# Side-chain replacements in a nanobody against a mycobacterial DUF732 protein

The target is a DUF732 domain-containing protein from Mycobacteriaceae, and the sequence used here may be a single domain of it.

Target sequence: MAHADQASYIQYINDHNLRIPLWTDGQLYGMGVKICMFLHEGMSPQEVSDAQGPTMFLDNMGVIRASQETICPDTLR

The binder is a nanobody (VHH) of 113 residues, numbered sequentially along its chain rather than by an antibody scheme.

Starting sequence: EVQLVESGGGVVQPGGSLRLSCVASRINFSLKSMAWYRQTPGNQRDWLATITNTGKINYADSVKGRFTVSRDNAKNTVYLQMNSLRPEDTALYYCRDLWDLYWGQGTLVTVSS

Backbone model:
């Protein structure tokens, strides 16, 4: 089954300069799917960001927003 | 191989307390964000609390003020202290290695008079 939301997610990532160096599109999309899973399990965007920790390669809140805008828009309510 | 083993569940009356433990068989435990979840029949597992590798702690609103998470990295253990227990806290409680998506087998907590 094709991942219909993957293309939108990757486009959002590219448009907002959210790419992690050396990560493939599949790896980035996999992270986005995990983020959506945590949001559906009851974590807020900030709680997900806290759990990722600080990284020099990752705008945590930006990537979470990318996931919400494309993969799990129901979590924006 | 990762194993997570929860223990400390049991039967307790409303208003009572329990302390759950989760022992991890993982080399780099101190680098992991660990979380507690619970599940009632017919429902998905719900997030309750996270303790990050740096010691930052977050709680779901439903348990804030009643539950306390902590960790002991020397023992590869994360704890959940549950106070002021209510019948609606009856559930199977799981710990989780959050980003690696490993689950324990759970420990049952029953709160009834």
């Amino acid at each position: 089954m094709a991942h219909a939301d993957q293309a939108s997610y990757i486009q959002y990532i590219n448009d907002h300069n959210l790419r992690i160096p050396l990560w493939t599109d599949g790896q980035l999309y996999g992270m986005g799917v995990k983020i959506c899973m945590f949001l559906h399990e009851g974590m807020s965007p900030q709680e997900v960001s806290d759990a990722q920790g600080p990284t020099m390669f990752l705008d945590n809140m930006g990537v979470i927003r990318a996931s919400q805008e494309t993969i799990c828009p129901d979590t924006l309510r | 191989e990762v194993q997570l083993v929860e223990s400390g569940g049991g039967v307790v009356q409303p208003g009572g307390s329990l302390r759950l433990s989760c022992v991890a068989s993982r080399i780099n435990f101190s680098l992991k964000s660990m979380a507690w979840y619970r599940q009632t029949p017919g429902n998905q597992r719900d997030w309750l609390a996270t303790i990050t590798n740096t010691g930052k702690i977050n709680y779901a609103d439903s348990v804030k003020g009643r539950f306390t998470v902590s960790r002991d990295n020397a023992k590869n253990t994360v704890y959940l202290q549950m106070n002021s227990l209510r019948p609606e806290d009856t559930a199977l409680y799981y710990c989780r290695d959050l980003w690696d998506l490993y689950w324990g087998q759970g420990t049952l907590v029953t709160v009834s008079s």

The site on the target is mostly helical. It offers hydrophobic side chains (Met31, Met37, Phe38, Val48, Ala51), acidic ones (Glu41, Glu47, Asp50), and Lys34, His40 and Gln52, with Gly42 and Met43 in a loop.

All structures and binding outcomes here are computed predictions, and none comes from an assay. Each round alters the binder's parent sequence, meaning the best design so far, and is compared with it.

## Round 1: aspartate in place of Ser33

Against the target, the Asp33 variant is predicted to perform worse than the parent sequence. Ser33, in CDR1, hydrogen-bonds to the backbone of target Ala51, whereas the variant has no reliable pose. A carboxylate may be a poor substitute because it cannot donate a hydrogen bond as a hydroxyl does.

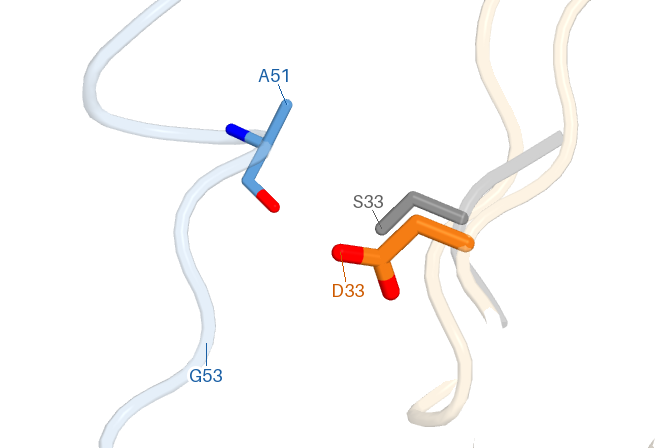
Aspartate in place of Ser33 near target Ala51 and Gly53, with the old side chain gray, the new one orange and target residues blue. Each close-up shows one of several predicted models, with close polar atoms joined by dashes; the discussion ignores those that don't recur across predictions.

## Round 2: tryptophan in place of Leu98

The Trp98 form performs far worse than the parent sequence in the prediction. Leu98, in CDR3, lies against target Phe38 and Met43. With tryptophan the complex cannot be placed with confidence, perhaps because this parent does not accommodate the larger ring.

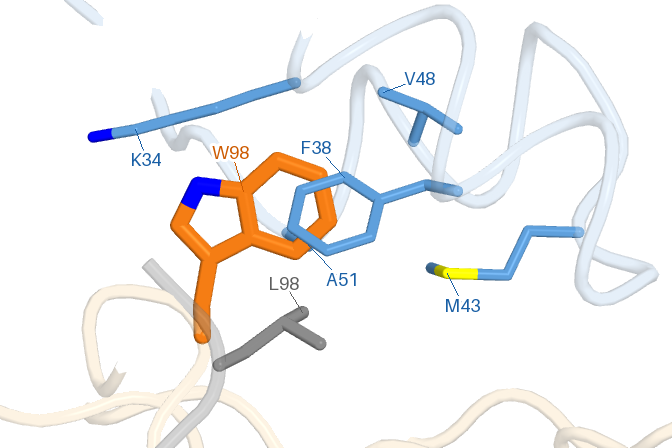
Tryptophan in place of Leu98, overlaid on the parent's pose, with target Lys34, Phe38, Met43, Val48 and Ala51.

## Round 3: phenylalanine in place of Ser33

If phenylalanine is engineered in at position 33, the target is expected to find the binder a much looser partner. The hydroxyl that bonds to target Ala51 is gone, and no dependable pose emerges. A bulky ring probably has too little room so near the target's backbone.

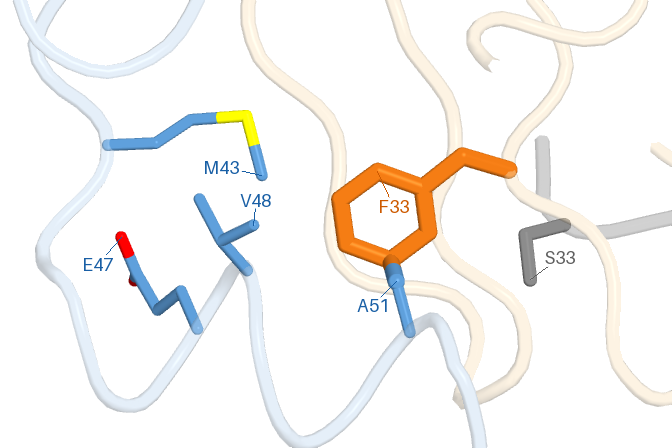
Phenylalanine in place of Ser33, with target Met43, Glu47, Val48 and Ala51.

## Round 4: valine in place of Arg96

Next comes valine at position 96, which badly hurts predicted binding. Arg96, in CDR3, forms a salt bridge with target Glu41. Valine is short and uncharged, and the variant's pose is uncertain, suggesting that the charge pair helps anchor the nanobody.

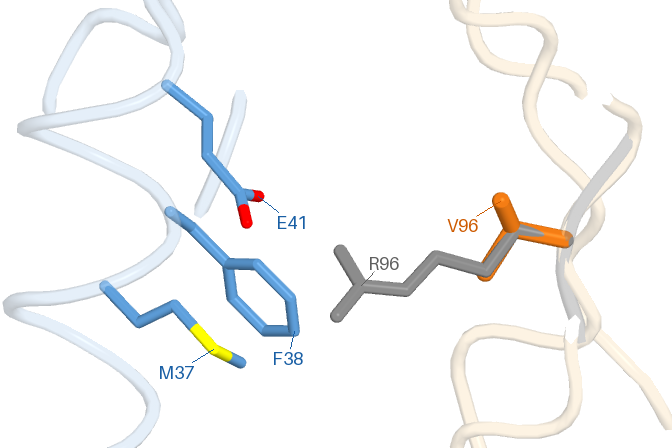
Valine in place of Arg96, overlaid on the parent's pose, with target Met37, Phe38 and Glu41.

## Round 5: serine in place of Trp99

The model suggests that serine at position 99 leaves affinity far lower than before. Trp99, in CDR3, rests against target Lys34, Phe38 and Gln52, with hydrogen bonds to Lys34 and the Ala51 backbone. The variant finds no convincing pose, probably because serine cannot replace the indole's broad surface.

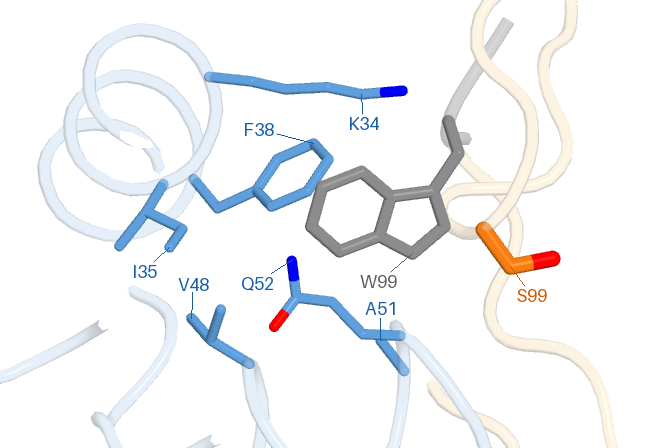
Serine in place of Trp99, with target Lys34, Ile35, Phe38, Val48, Ala51 and Gln52.

## Round 6: arginine in place of Lys56, lysine in place of Arg96

This double variant is predicted to perform far worse than the parent sequence. Lys56, in CDR2, forms a salt bridge with target Asp50, as Arg96 does with target Glu41. Both positive charges remain, yet the pose becomes unreliable. Side-chain geometry seems to matter, though neither replacement can be singled out.

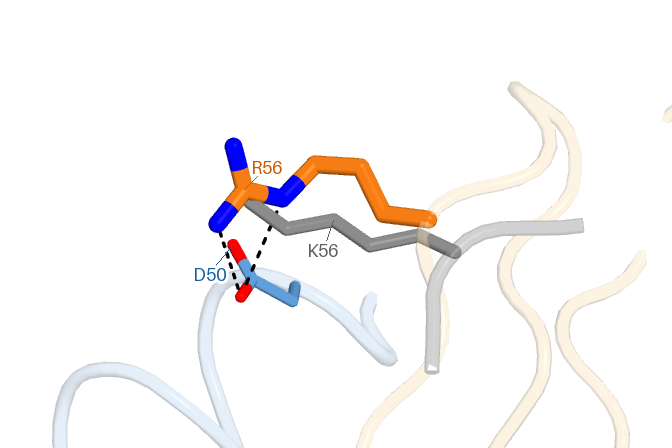
Arginine in place of Lys56, with target Asp50.

## Round 7: serine in place of Lys56

The Ser56 form is computed to perform far worse than the parent sequence. Lysine both leans against target Asp50 and pairs with its charge. Serine has neither the reach nor the charge, which may explain why no trustworthy pose remains.

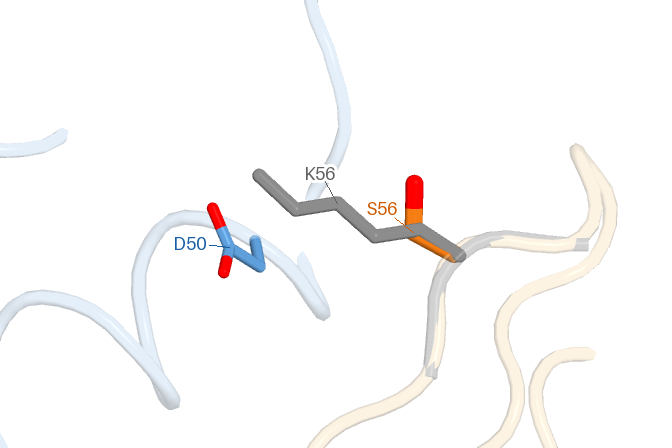
Serine in place of Lys56, overlaid on the parent's pose, with target Asp50.

## Round 8: serine in place of Asn58, aspartate in place of Leu101

With these two replacements, the target is expected to find the binder a tighter partner. Asn58, in CDR2, contacts target Glu47 and hydrogen-bonds to Asp50, while Leu101, in CDR3, lies against target Lys34 and Met37. The new residues only graze those partners.

Elsewhere, binder Thr52 gains contact with target Ala51, and binder Trp99 with target Gly53 and Pro54. The nanobody may be settling differently, and Asp101 may benefit from the positive charge of target Lys34, but the two effects are not separated. Both replacements enter the parent sequence.

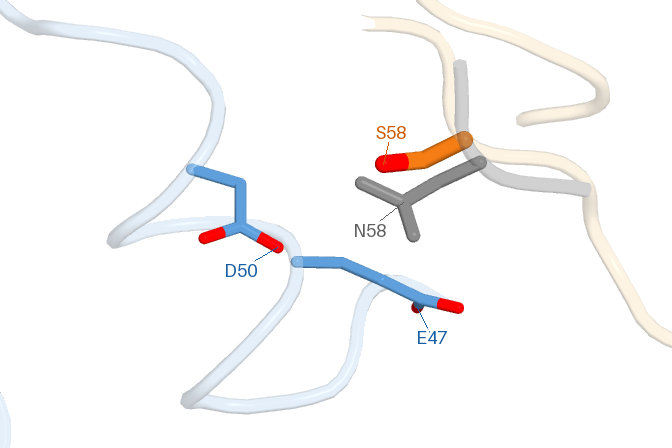
Serine in place of Asn58, with target Glu47 and Asp50.

## Round 9: threonine in place of Ser33

Now consider threonine at position 33, which helps predicted binding. It keeps serine's hydrogen bond to the backbone of target Ala51 and adds packing against that residue, presumably through its methyl group. Together with the aspartate and phenylalanine results, this points to a position suited to a small hydroxyl side chain. Thr33 is carried forward.

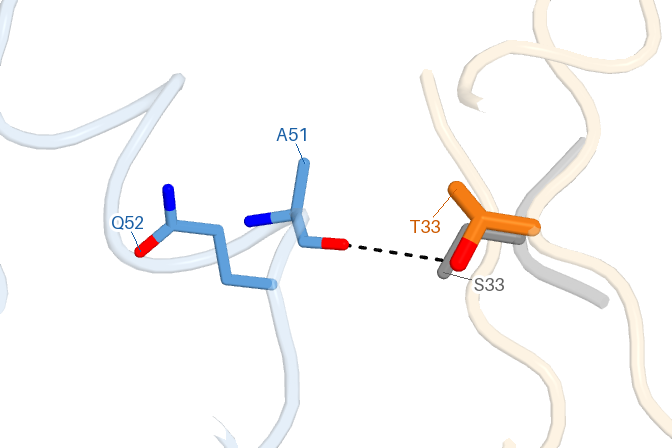
Threonine in place of Ser33, with target Ala51 and Gln52.

## Round 10: tyrosine in place of Arg96

The model suggests that tyrosine at position 96 leaves affinity far lower than before. Its ring lies against target Phe38, but the salt bridge to Glu41 is lost. Aromatic contact apparently does not repay that loss.

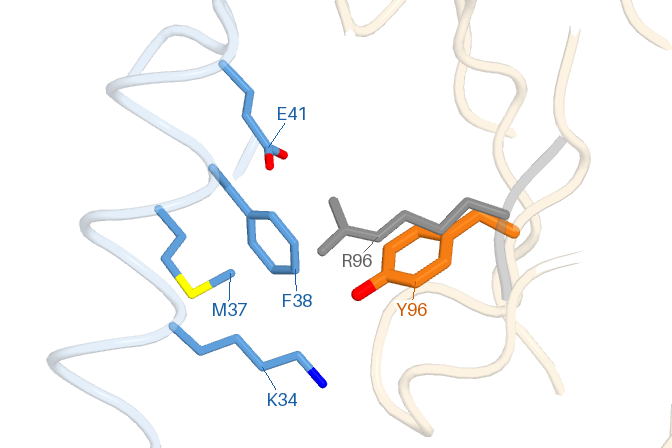
Tyrosine in place of Arg96, with target Lys34, Met37, Phe38 and Glu41.

## Round 11: asparagine in place of Thr52

Against the target, the Asn52 variant is predicted to perform on par with the parent sequence. This CDR2 position trades packing on target Ala51 for a hydrogen bond to the Asp50 backbone. Binder Thr54 also meets target Pro54, and binder Ser58 meets target Glu47. Gains and losses seem to cancel, and Thr52 stays.

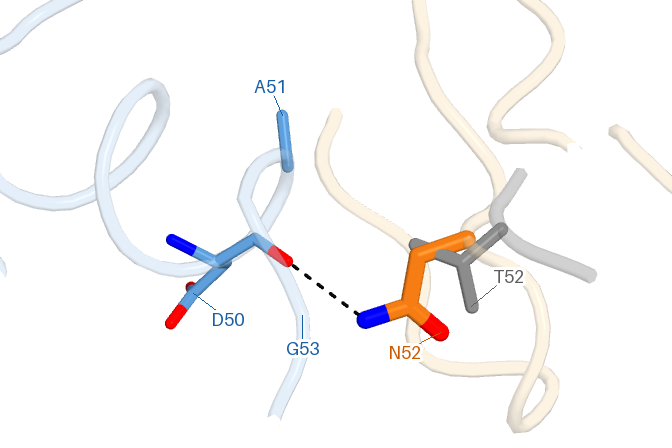
Asparagine in place of Thr52, with target Asp50, Ala51 and Gly53.

## Round 12: arginine in place of Thr52

The Arg52 form performs worse than the parent sequence in the prediction. Where threonine touches target Ala51, arginine touches both Ala51 and Gln52 and hydrogen-bonds to Gln52 and the Asp50 backbone. These added contacts do not explain the decline, although confining a long, charged side chain may carry a cost.

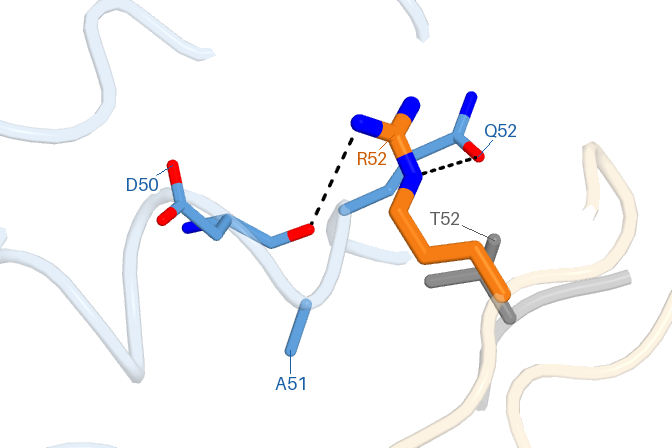
Arginine in place of Thr52, with target Asp50, Ala51 and Gln52.

## Round 13: threonine in place of Ser58, lysine in place of Arg96

If this pair is engineered in, the target is expected to find the binder a much looser partner. Thr58 sits more firmly against target Glu47 than serine does, but Lys96 only brushes target Phe38 and Glu41, forming no salt bridge. The shorter reach of lysine is a plausible cause, though it is not tested alone.

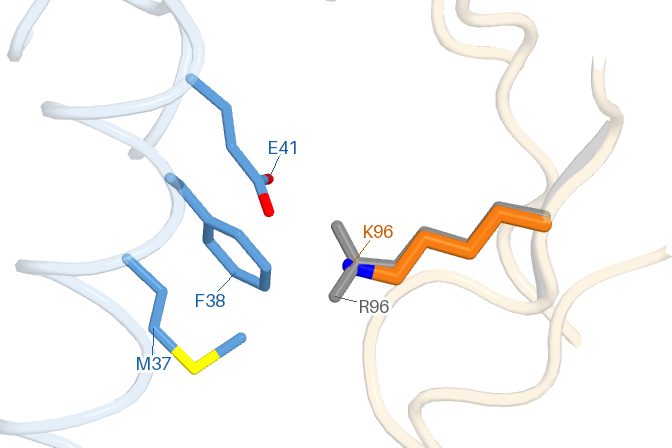
Lysine in place of Arg96, with target Met37, Phe38 and Glu41.

## Round 14: isoleucine in place of Asn28, glycine in place of Asp100

Taken together, these replacements make little difference to predicted binding. Neither position 28 in CDR1 nor position 100 in CDR3 holds a lasting contact with the target, before or after, which fits the neutral result. The parent sequence is unchanged.

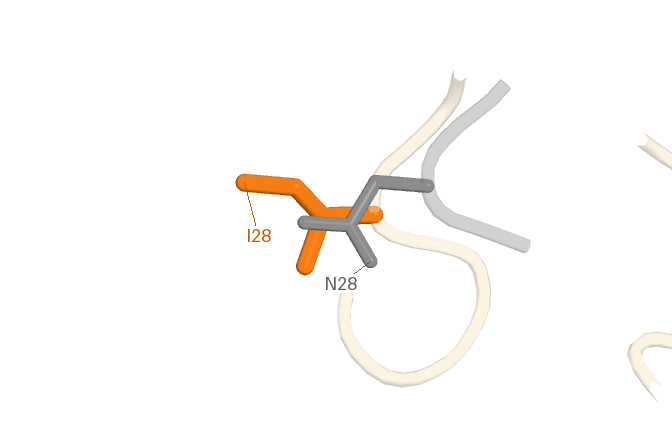
Isoleucine in place of Asn28, with no target residue near enough to draw.

## Round 15: tryptophan in place of Leu98

The model suggests that tryptophan at position 98 leaves affinity far higher than before. In the current parent, Leu98 contacts only target Phe38. The indole spreads across Phe38, Met43, Val48, Ala51 and Gln52, apparently filling a largely hydrophobic patch that leucine leaves partly open.

The same replacement fared far worse in round 2, before the binder carried Thr33, Ser58 and Asp101. Its predicted value therefore depends on the surrounding sequence, though which of those residues matters is unresolved. Trp98 joins the parent sequence.

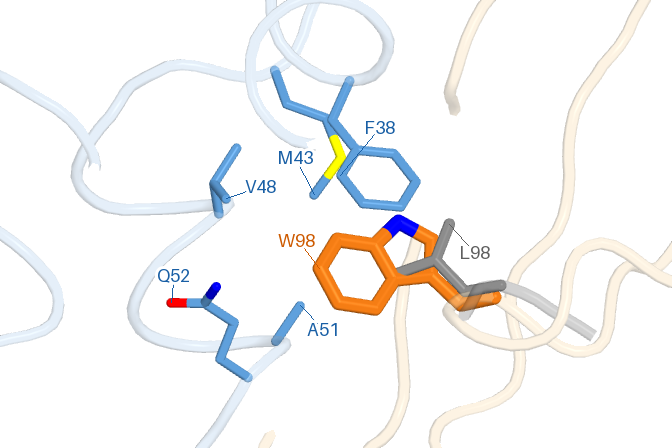
Tryptophan in place of Leu98, with target Phe38, Met43, Val48, Ala51 and Gln52.

## Round 16: lysine in place of Arg96, phenylalanine in place of Trp98

This double variant is predicted to perform far worse than the parent sequence. Lys96 makes no stable contact, so the bridge to target Glu41 is gone. Phe98 keeps target Phe38, Met43 and Ala51 but loses Val48 and Gln52. Binder Asp101 gains a salt bridge with target Lys34, and binder Trp99 gains contact with target Gln52, evidently too little to compensate. Either replacement, or both, could be responsible.

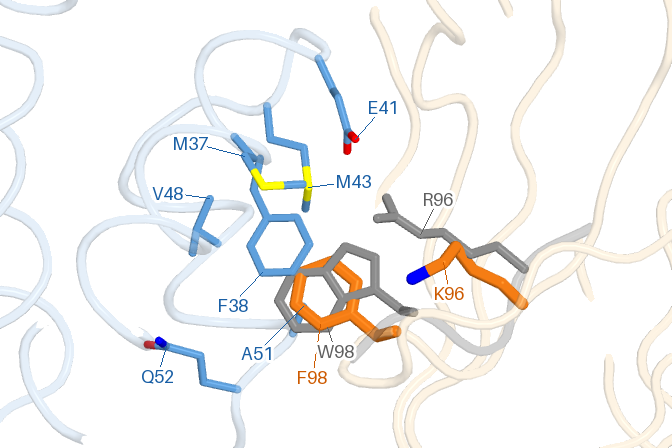
Phenylalanine in place of Trp98 and lysine in place of Arg96, with target Met37, Phe38, Glu41, Met43, Val48, Ala51 and Gln52.

## Round 17: tyrosine in place of Trp98

The Tyr98 form is computed to perform far worse than the parent sequence. Tryptophan's broad contact with the patch around target Phe38 gives way to an uncertain pose. Tyrosine's single ring probably covers less, and its hydroxyl may sit poorly among nonpolar neighbors.

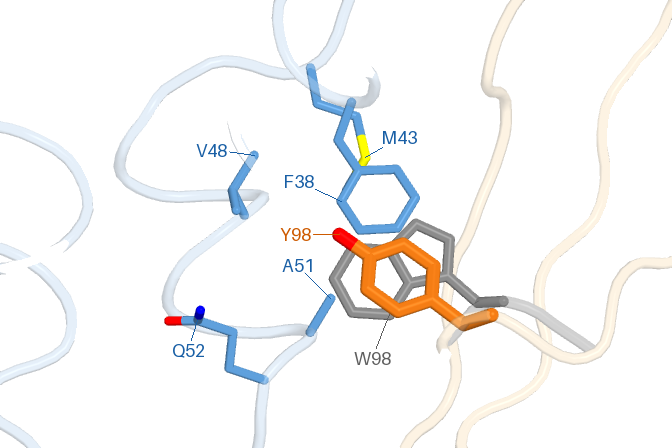
Tyrosine in place of Trp98, with target Phe38, Met43, Val48, Ala51 and Gln52.

## Round 18: asparagine in place of Ser58

If asparagine is restored at position 58, the target is expected to find the binder an essentially unchanged partner. Asn58 regains the contact with target Glu47 and the hydrogen bond to Asp50, residues that serine hardly reaches. These interactions seem to add little. This hints that Asp101 drove the gain in round 8, although the background has since changed. Ser58 stays.

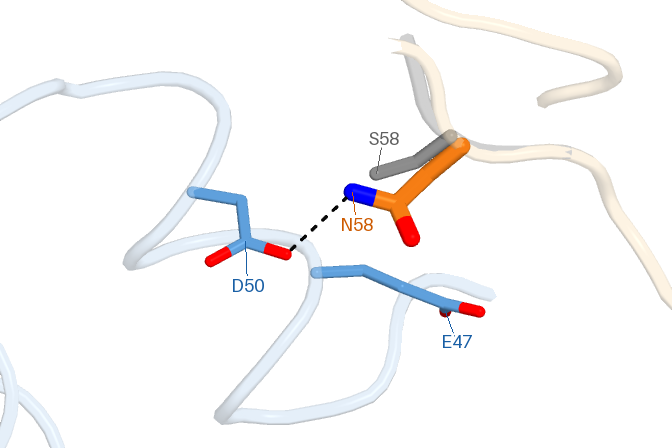
Asparagine in place of Ser58, with target Glu47 and Asp50.

## Round 19: tyrosine in place of Arg96

Here is tyrosine at position 96, this time alongside Trp98, and it badly hurts predicted binding. The salt bridge to target Glu41 is removed, and no credible pose results. Even with broader packing at position 98, the interface appears to depend on arginine.

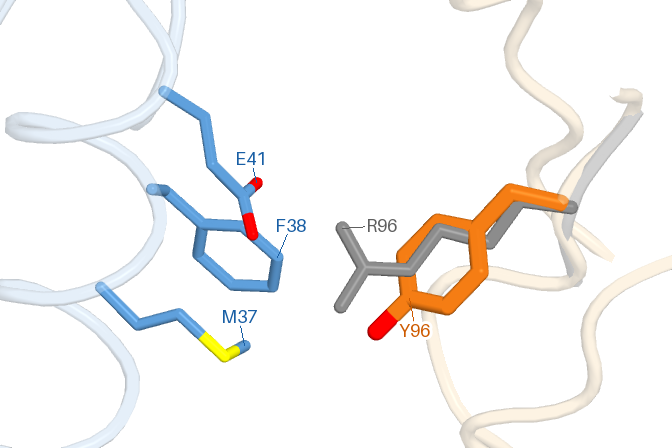
Tyrosine in place of Arg96, overlaid on the parent's pose, with target Met37, Phe38 and Glu41.

## The final design

The best design is the one from round 15, carrying Thr33, Ser58, Trp98 and Asp101. It is predicted to bind far better than the starting sequence, and its interface is modelled with confidence.

Final sequence: EVQLVESGGGVVQPGGSLRLSCVASRINFSLKTMAWYRQTPGNQRDWLATITNTGKISYADSVKGRFTVSRDNAKNTVYLQMNSLRPEDTALYYCRDWWDDYWGQGTLVTVSS

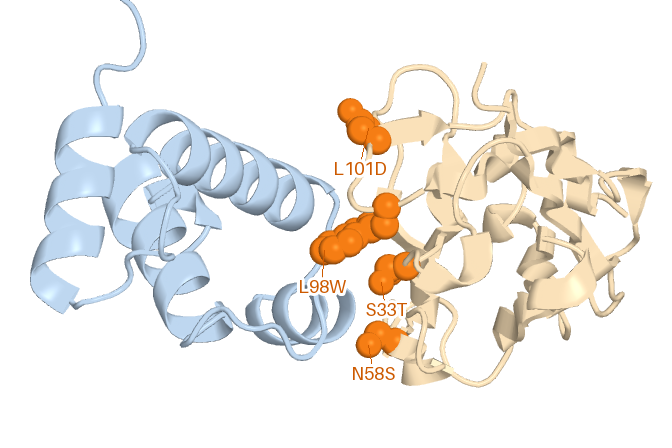
The whole final complex, with the target pale blue, the binder pale orange and side chains that differ from the start as orange spheres.

## What the target wants from a binder

The predictions favor a large aromatic center held by two salt bridges. Binder Trp98 covers target Phe38, Met43, Val48, Ala51 and Gln52, while binder Trp99 lies against target Met31, Lys34 and Phe38. Binder Arg96 pairs with target Glu41, and binder Lys56 with target Asp50. Trp98 is favored only in the later background, with Thr33, Ser58 and Asp101 present.

Around target Ala51, the predictions favor small side chains. Binder Thr33 supplies a hydrogen bond and close packing, with Thr50 and Thr52 alongside. The binder's framework also takes part, though it is never varied: Tyr37 and the Trp47 backbone hydrogen-bond to target Glu41, Gln44 bonds to the His40 backbone, and the Trp47 ring meets target Met43 and Glu47. Binder position 58 accepts serine or asparagine, and positions 28 and 100 tolerate the pair of replacements tried.

The predictions disfavor aspartate or phenylalanine at binder position 33, arginine at 52, serine at 56 or 99, and tyrosine at 98. Every variant lacking Arg96 is predicted to bind far worse, including those with lysine, although lysine is only tried alongside another replacement. Added contacts alone do not ensure better predicted binding, and a replacement that fares poorly in one parent can be worth trying in another.